Interviewer: What is the target, and where does the binder sit?

Designer: It is an ArpU family phage transcriptional regulator from Pediococcus. The site is a largely helical surface, mixing hydrophobic and polar side chains, with a loop alongside. All structures and outcomes here are computed predictions, with no binding measurements behind them.

Interviewer: The target sequence is: MDVMTLPKLNEKATGNQVKDFFRREYPRIARLAGKNPTELKSTNIDDMPRAPQYGNHVEDNVIEFSNNQLEYLRVVNAIKGCSMISQQIILYDLIQGYNVGWVSAALKYSPQRYNDLKKYAMNEFADTYEYWSGEDLHVYF

The starting minibinder, 64 residues long, is: SNPAAEKLLNIVRQFIEADTPEFLDQALSLADALEGFKDLSEEMEEQVEQLKKEVEAKKARRAQ

Predicted complex (target, then binder):
Amino acid sequence: MDVMTLPKLNEKATGNQVKDFFRREYPRIARLAGKNPTELKSTNIDDMPRAPQYGNHVEDNVIEFSNNQLEYLRVVNAIKGCSMISQQIILYDLIQGYNVGWVSAALKYSPQRYNDLKKYAMNEFADTYEYWSGEDLHVYF
Amino acid sequence: SNPAAEKLLNIVRQFIEADTPEFLDQALSLADALEGFKDLSEEMEEQVEQLKKEVEAKKARRAQ
Repeated sequence: MDVMTLPKLNEKATGNQVKDFFRREYPRIARLAGKNPTELKSTNIDDMPRAPQYGNHVEDNVIEFSNNQLEYLRVVNAIKGCSMISQQIILYDLIQGYNVGWVSAALKYSPQRYNDLKKYAMNEFADTYEYWSGEDLHVYF
Repeated sequence: SNPAAEKLLNIVRQFIEADTPEFLDQALSLADALEGFKDLSEEMEEQVEQLKKEVEAKKARRAQ
């Protein structure tokens, strides 16, 4: 057994898990936080949802609302912790679901460079999301 | 102690740490709701007031 063996990051498989997160998990996280799943936006202060403050289950409702907002915050902060290019790729490609050819052309990258930047963006998100959420999307060999 | 209140207080702290306009406003809303929880200790009430002051200080700093 190798005493000094460290897990090797599988960047491609990690990227695939990040794609699955934005396809399968993020839409629900956004809906439960009262957000449109096809958007990632700063909410204007005047339009921000308010916690419920009445009813028979006030405490439970407030905790559920708060947990849902916190999960959404974790995703937002993870994205904001990425480089600007990575944020744009995550927003347009992974969240809004625009065609890859359209996004690469709009951002003025060749298809090959865009694919490299997208792989980097997804791995960067796995790092920042683990920091903010504690959830590990990395895949190792 | 009221375990629900402690959970919400911890969540409010995380909102404040994120330090964005949206989450600072949500932190205030949650702190107001927390004041309505049953059986809050004097210590908990003081912590809620301190969190509100922290939010207002951060909002004032962002407005500069």

How do they meet?

Designer: On the binder's first helix, Leu8, Ile11, Phe15 and Ala18 lie along the target from Val62 to Leu73. Its second helix reaches target residues including Met48 and Phe65, and its loop residue Phe37 rests against target Glu59 and Val62. Each trial makes swaps in the parent, the best binder so far.

Interviewer: What is the expected effect of leucine 8 to valine with glutamine 50 to glutamate?

Designer: They are expected to enhance binding, and both are kept. Val8 retains leucine's contact with target Val62 and adds Ile63, which binder Ala4 now touches too. The shorter side chain may let the helix settle closer. Binder position 50 has no stable contact before or after, though its contribution can't be separated.

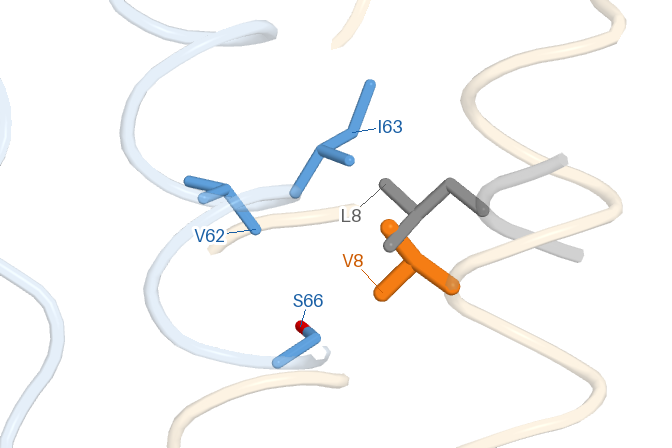
Leucine 8 to valine, with the old side chain gray, the new one orange, and target Val62, Ile63 and Ser66 blue. Throughout, dashed lines are the polar contacts of just the one model drawn; a bond that most other predictions lack is treated as absent in the text.

Interviewer: Glutamine 14 to arginine with phenylalanine 37 to valine: stronger binder, weaker binder, or no change?

Designer: A much weaker binder is predicted, so the parent stays. Gln14 lies against target Leu70 and Phe37 against Glu59 and Val62, but the variant has no reliable placement. Either the added charge or the lost ring could be responsible.

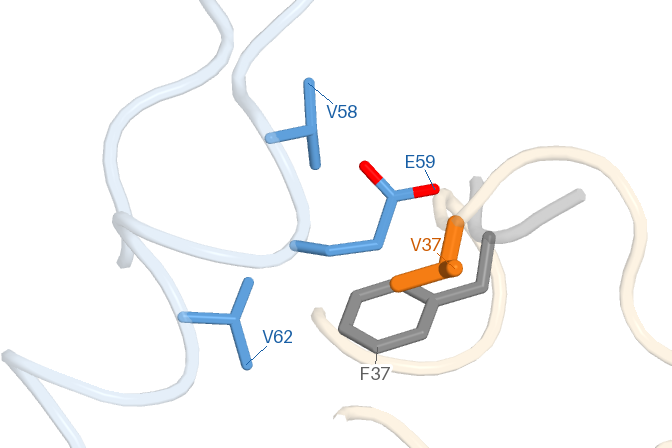
Phenylalanine 37 to valine, beside target Val58, Glu59 and Val62.

Interviewer: Does phenylalanine 15 to serine, with threonine 20 to glutamine, reduce binding?

Designer: Yes, predicted binding falls sharply, and no convincing complex forms. Binder Phe15 spans target Gln69, Leu70 and Leu73, while Thr20 only grazes target Lys80. Losing that broad hydrophobic contact seems the likelier cause, though the trial doesn't isolate it.

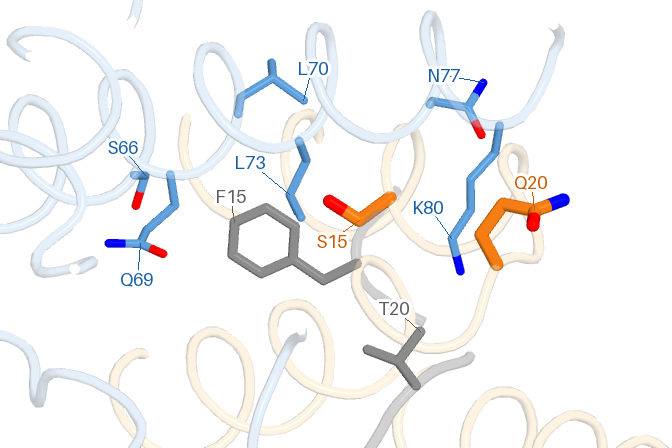
Phenylalanine 15 to serine and threonine 20 to glutamine, with target Gln69, Leu70, Leu73 and Lys80.

Interviewer: Is binding lost with valine 8 to isoleucine and glutamate 50 to glutamine?

Designer: Yes, modelled binding declines steeply, leaving the binder's position uncertain. Val8 fits against target Val62 and Ile63, where an extra carbon may sit awkwardly. The other swap restores the starting residue at a position without lasting target contact.

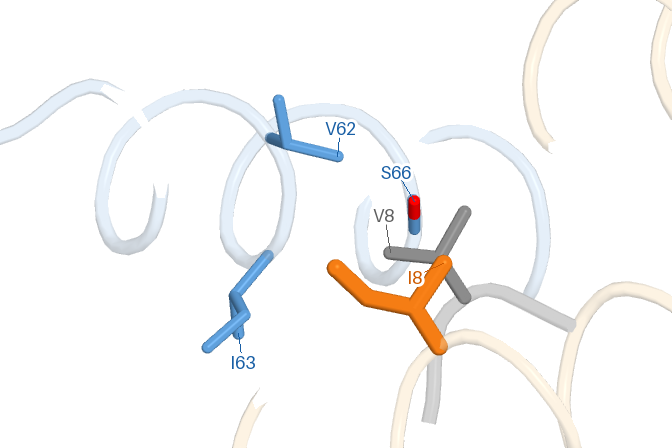
Valine 8 to isoleucine, near target Val62, Ile63 and Ser66.

Interviewer: Does glutamine 14 to phenylalanine compromise binding relative to the parent?

Designer: Yes, it is predicted to compromise it. Gln14 touches target Leu70, which might seem a natural partner for a hydrophobic ring, yet the variant can't be placed with confidence. Perhaps this spot prefers a slimmer, neutral side chain.

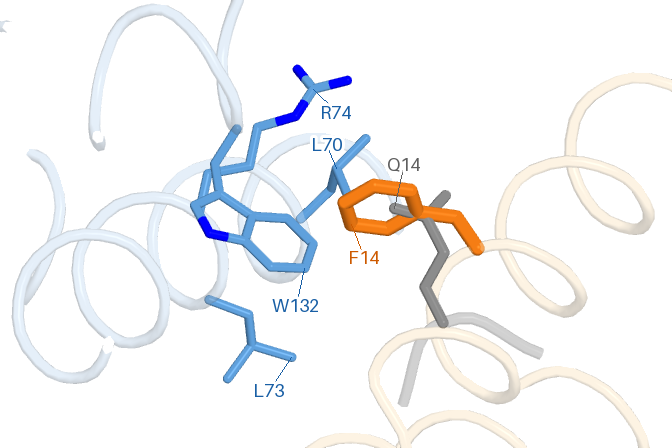
Glutamine 14 to phenylalanine, with target Leu70, Leu73, Arg74 and Trp132.

Interviewer: What should we expect from alanine 18 to tryptophan with glutamate 22 to serine?

Designer: Expect greatly diminished binding, with no dependable pose. Ala18 sits against target Leu73, where tryptophan may not fit. Glu22 touches target Ser42 and forms a salt bridge with target Lys35, a charge pairing serine can't supply. Either swap could hurt.

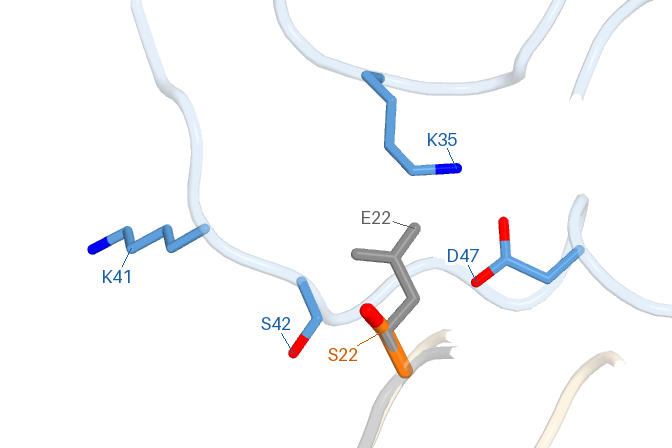
Glutamate 22 to serine, overlaid on the parent's pose, with target Lys35 and Ser42.

Interviewer: How would you sort glutamate 22 to isoleucine alone: stronger, weaker or unchanged?

Designer: Weaker, by prediction, and its placement is doubtful. Isoleucine can't replace the salt bridge to target Lys35, which suggests that the binder's negative charge is useful here.

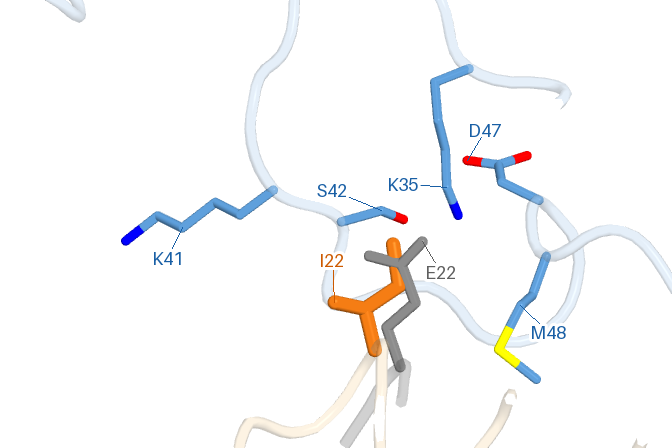
Glutamate 22 to isoleucine, near target Lys35, Ser42 and Met48.

Interviewer: Does lysine 7 to tyrosine reduce binding?

Designer: No, it increases predicted binding, and this becomes the parent. Lys7 has no consistent partner, whereas Tyr7 lies against target Ile63 and Asn67 and hydrogen bonds to Asn67. A ring with a polar tip seems to suit this mixed surface, even though binder Ala4 loses its packing against target Ile63.

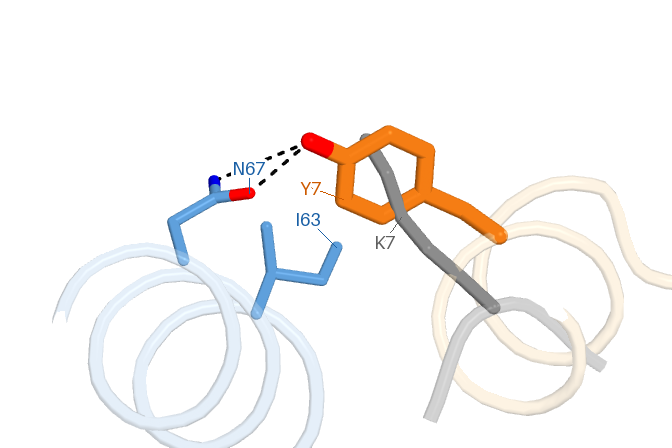
Lysine 7 to tyrosine, beside target Ile63 and Asn67.

Interviewer: Is binding lost with phenylalanine 37 to valine by itself?

Designer: Yes, computed binding declines heavily, with no trustworthy pose. This swap is therefore damaging without the arginine that accompanies it earlier. Valine is probably too short to cover target Glu59 and Val62 as the ring does.

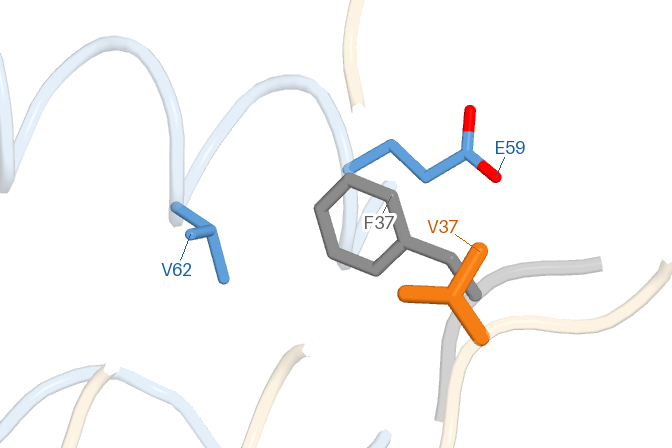
Phenylalanine 37 to valine, overlaid on the parent's pose, with target Glu59 and Val62.

Interviewer: Does valine 8 to isoleucine alone compromise binding?

Designer: Yes, severely in the prediction, and the binder no longer docks convincingly. Size alone can't explain it, since the equally large starting leucine does pack against target Val62. Isoleucine's particular shape may fit poorly beside target Val62 and Ile63.

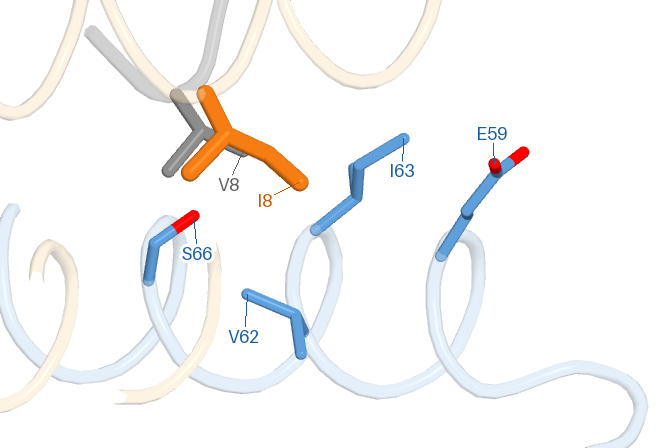
Valine 8 to isoleucine, with target Glu59, Val62, Ile63 and Ser66.

Interviewer: What is the expected effect of alanine 18 to leucine with aspartate 32 to asparagine?

Designer: They are expected to diminish binding greatly, and no clear pose emerges. Ala18 meets target Leu73, while Asp32 merely brushes target Gln53. Crowding at binder position 18 would fit both leucine and tryptophan, but neither comes alone.

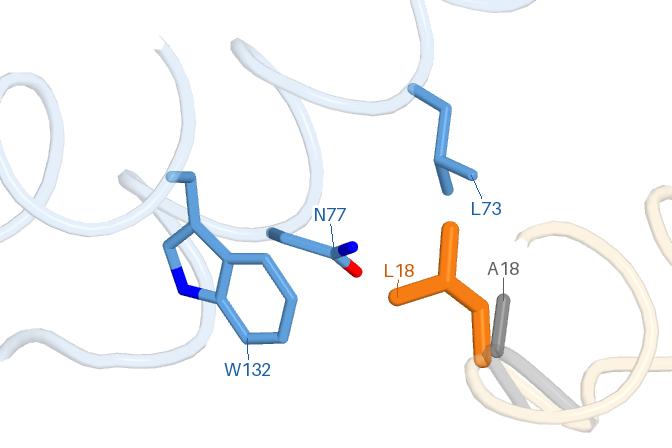
Alanine 18 to leucine, overlaid on the parent's pose, with target Leu73, Asn77 and Trp132.

Interviewer: Tyrosine 7 to arginine with glutamate 22 to glutamine: stronger, weaker or no change?

Designer: Much weaker, as modelled, with an unresolved pose. The binder gives up both the ring against target Ile63 and Asn67 and the charge that pairs with target Lys35. Their shares of the loss are unknown.

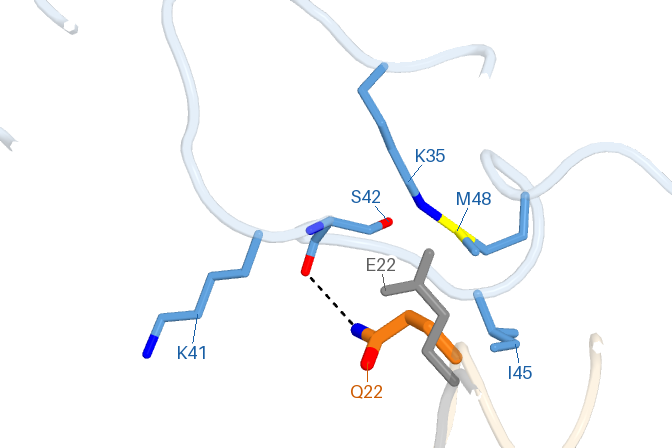
Glutamate 22 to glutamine, near target Lys35, Ser42 and Met48.

Interviewer: Does alanine 4 to asparagine, with phenylalanine 23 to tryptophan, reduce binding?

Designer: No, predicted binding increases greatly, and both swaps carry forward. Ala4 hardly reaches target Glu59 and Ile63; Asn4 hydrogen bonds to the former and rests on the latter. Phe23 contacts target Leu73, while the broader Trp23 also covers Gln69 and Tyr72. Both gains plausibly help, although binder Asp25 loses contact with target Met48.

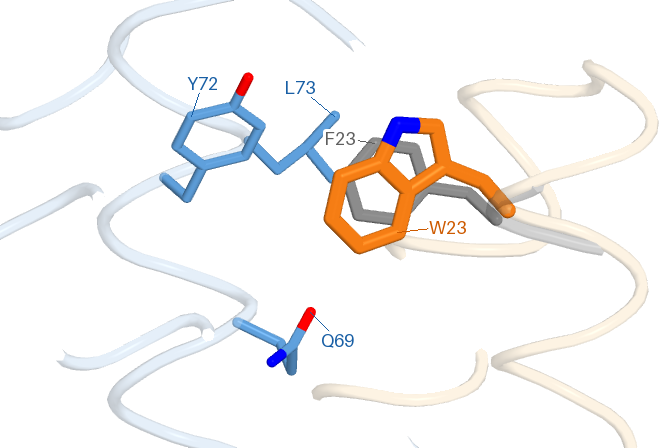
Phenylalanine 23 to tryptophan, beside target Gln69, Tyr72 and Leu73.

Interviewer: Is binding lost with alanine 33 to proline and phenylalanine 37 to tyrosine?

Designer: Yes, it is predicted to drop sharply, with no reliable docking. Both parent residues touch target Val62. Proline could distort the binder's second helix, and tyrosine's hydroxyl might be unwelcome where Phe37 sits.

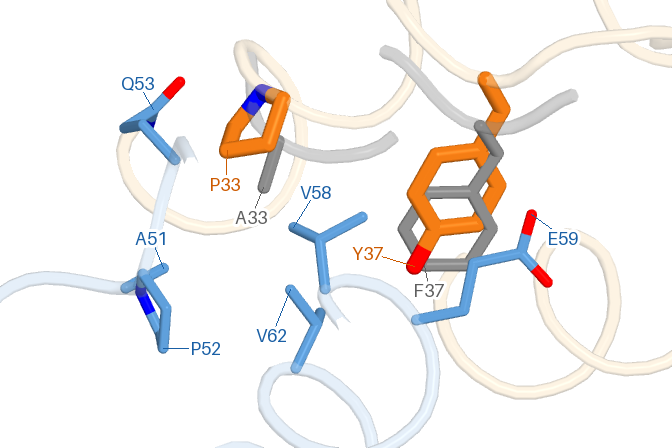
Alanine 33 to proline and phenylalanine 37 to tyrosine, overlaid on the parent's pose, with target Glu59 and Val62.

Interviewer: Does phenylalanine 15 to aspartate, with glutamate 22 to lysine, compromise binding?

Designer: Yes, modelled binding suffers badly, and the arrangement is uncertain. Aspartate would put a charge beside target Leu70 and Leu73, while lysine would face the like charge of target Lys35. Both look unfavorable.

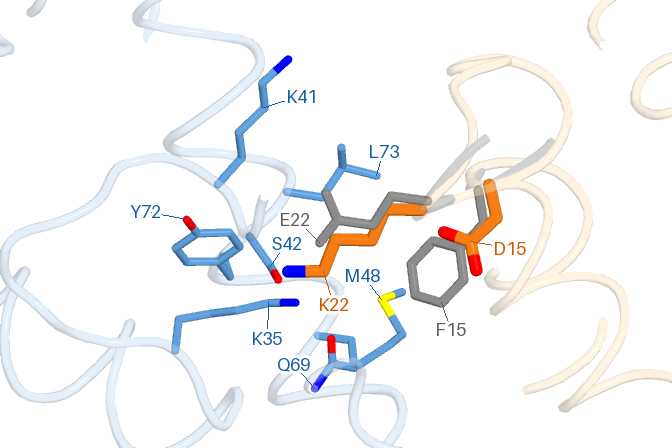
Phenylalanine 15 to aspartate and glutamate 22 to lysine, overlaid on the parent's pose, with target Lys35, Gln69 and Leu73.

Interviewer: What do you expect from glutamine 26 to asparagine?

Designer: Essentially no effect on predicted binding, so the parent stays. Gln26 hydrogen bonds to target Gln69 and the Pro49 backbone, and touches Phe65. The shorter Asn26 keeps only the Gln69 bond, suggesting the other contacts add little overall.

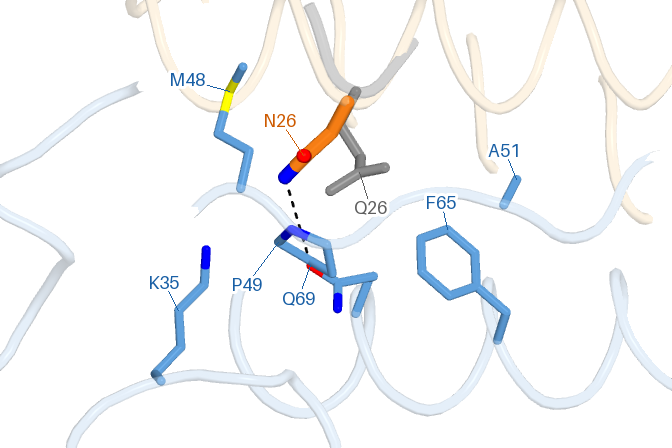
Glutamine 26 to asparagine, near target Pro49, Phe65 and Gln69.

Interviewer: Where does glutamine 26 to leucine with leucine 34 to isoleucine fall: stronger, weaker or unchanged?

Designer: Stronger, by prediction, making this the parent. Leu26 gives up glutamine's hydrogen bonds and nestles against target Phe65 and Gln69, while binder Leu30 trades target Ser66 for Ala51. Hydrophobic packing may suit this spot better. Binder position 34 has no persistent target contact either way, but could contribute indirectly.

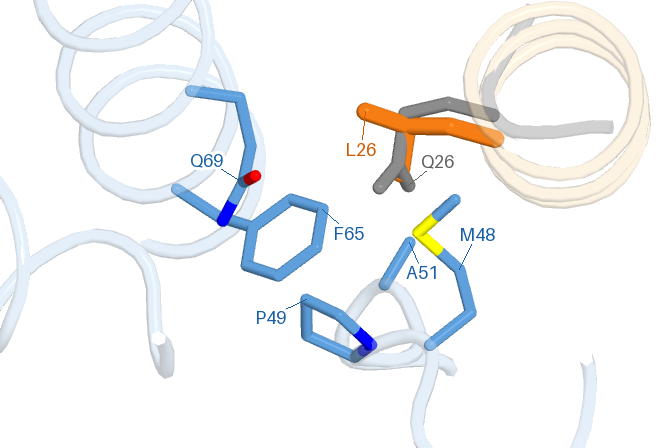
Glutamine 26 to leucine, with target Ala51, Phe65 and Gln69.

Interviewer: Does asparagine 4 to glutamine, with alanine 33 to leucine, reduce binding?

Designer: Yes, it greatly reduces computed binding, leaving no credible pose. The longer glutamine may miss Asn4's hydrogen bond to target Glu59, and leucine may crowd target Val62, where Ala33 fits.

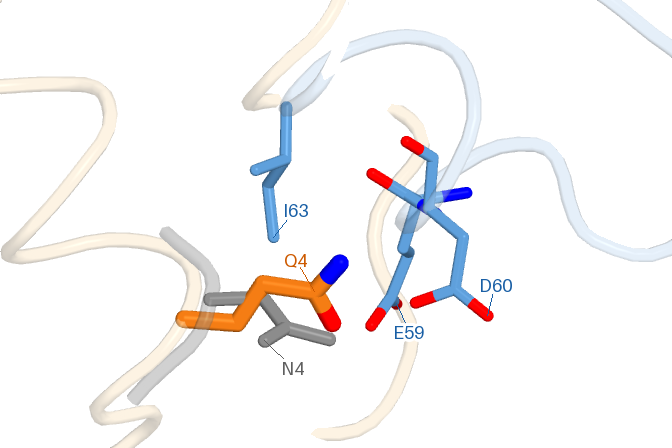
Asparagine 4 to glutamine, overlaid on the parent's pose, with target Glu59, Asp60 and Ile63.

Interviewer: Is binding lost with valine 8 to tyrosine and phenylalanine 37 to arginine?

Designer: Yes, a large decline is predicted, without a settled pose. Both parent residues contact target Val62, and this hydrophobic patch probably tolerates the added bulk or charge poorly.

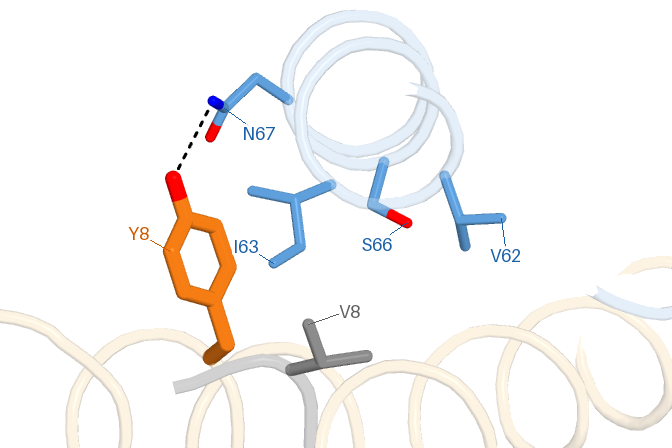
Valine 8 to tyrosine, near target Val62, Ile63, Ser66 and Asn67.

Interviewer: Which design comes out best overall?

Designer: The one carrying Asn4, Tyr7, Val8, Trp23, Leu26, Ile34 and Glu50. It is predicted to bind far better than the start, with a confidently modelled interface.

Its sequence is: SNPNAEYVLNIVRQFIEADTPEWLDLALSLADAIEGFKDLSEEMEEQVEELKKEVEAKKARRAQ

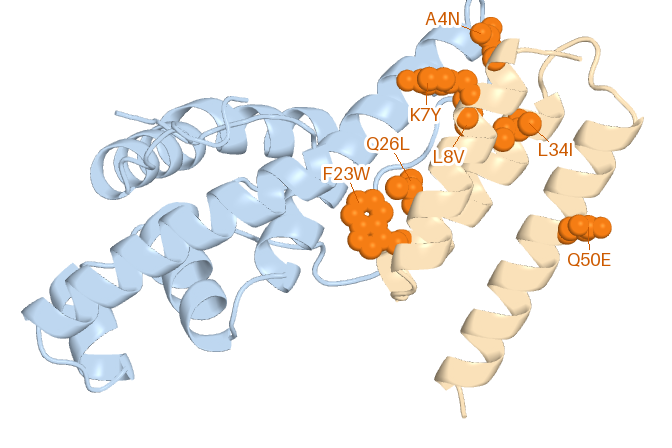
The final complex, with the target pale blue, the binder pale orange and side chains that differ from the start as orange spheres.

Interviewer: So what does this target want from a binder?

Designer: The predictions favor close hydrophobic cover along the target helix. Binder Val8, Ala33 and Phe37 gather around target Val62, and Leu26 and Leu30 meet target Phe65. Binder Ile11 touches target Ser66 and Leu70, while the rings of Phe15 and Trp23 cover target Gln69 and Leu73.

Around that core, they favor hydrogen bonds from binder Asn4 to target Glu59 and from binder Tyr7 to target Asn67. They also favor keeping binder Gln14 and Glu22, although in the final design Glu22 touches target Met48 without its earlier salt bridge.

The clearest things to avoid in the binder are isoleucine at 8 and valine at 37, followed by phenylalanine at 14 and isoleucine at 22. Enlarging Ala18 or Ala33, or making position 15 polar, also looks unfavorable, though that evidence comes only from paired swaps.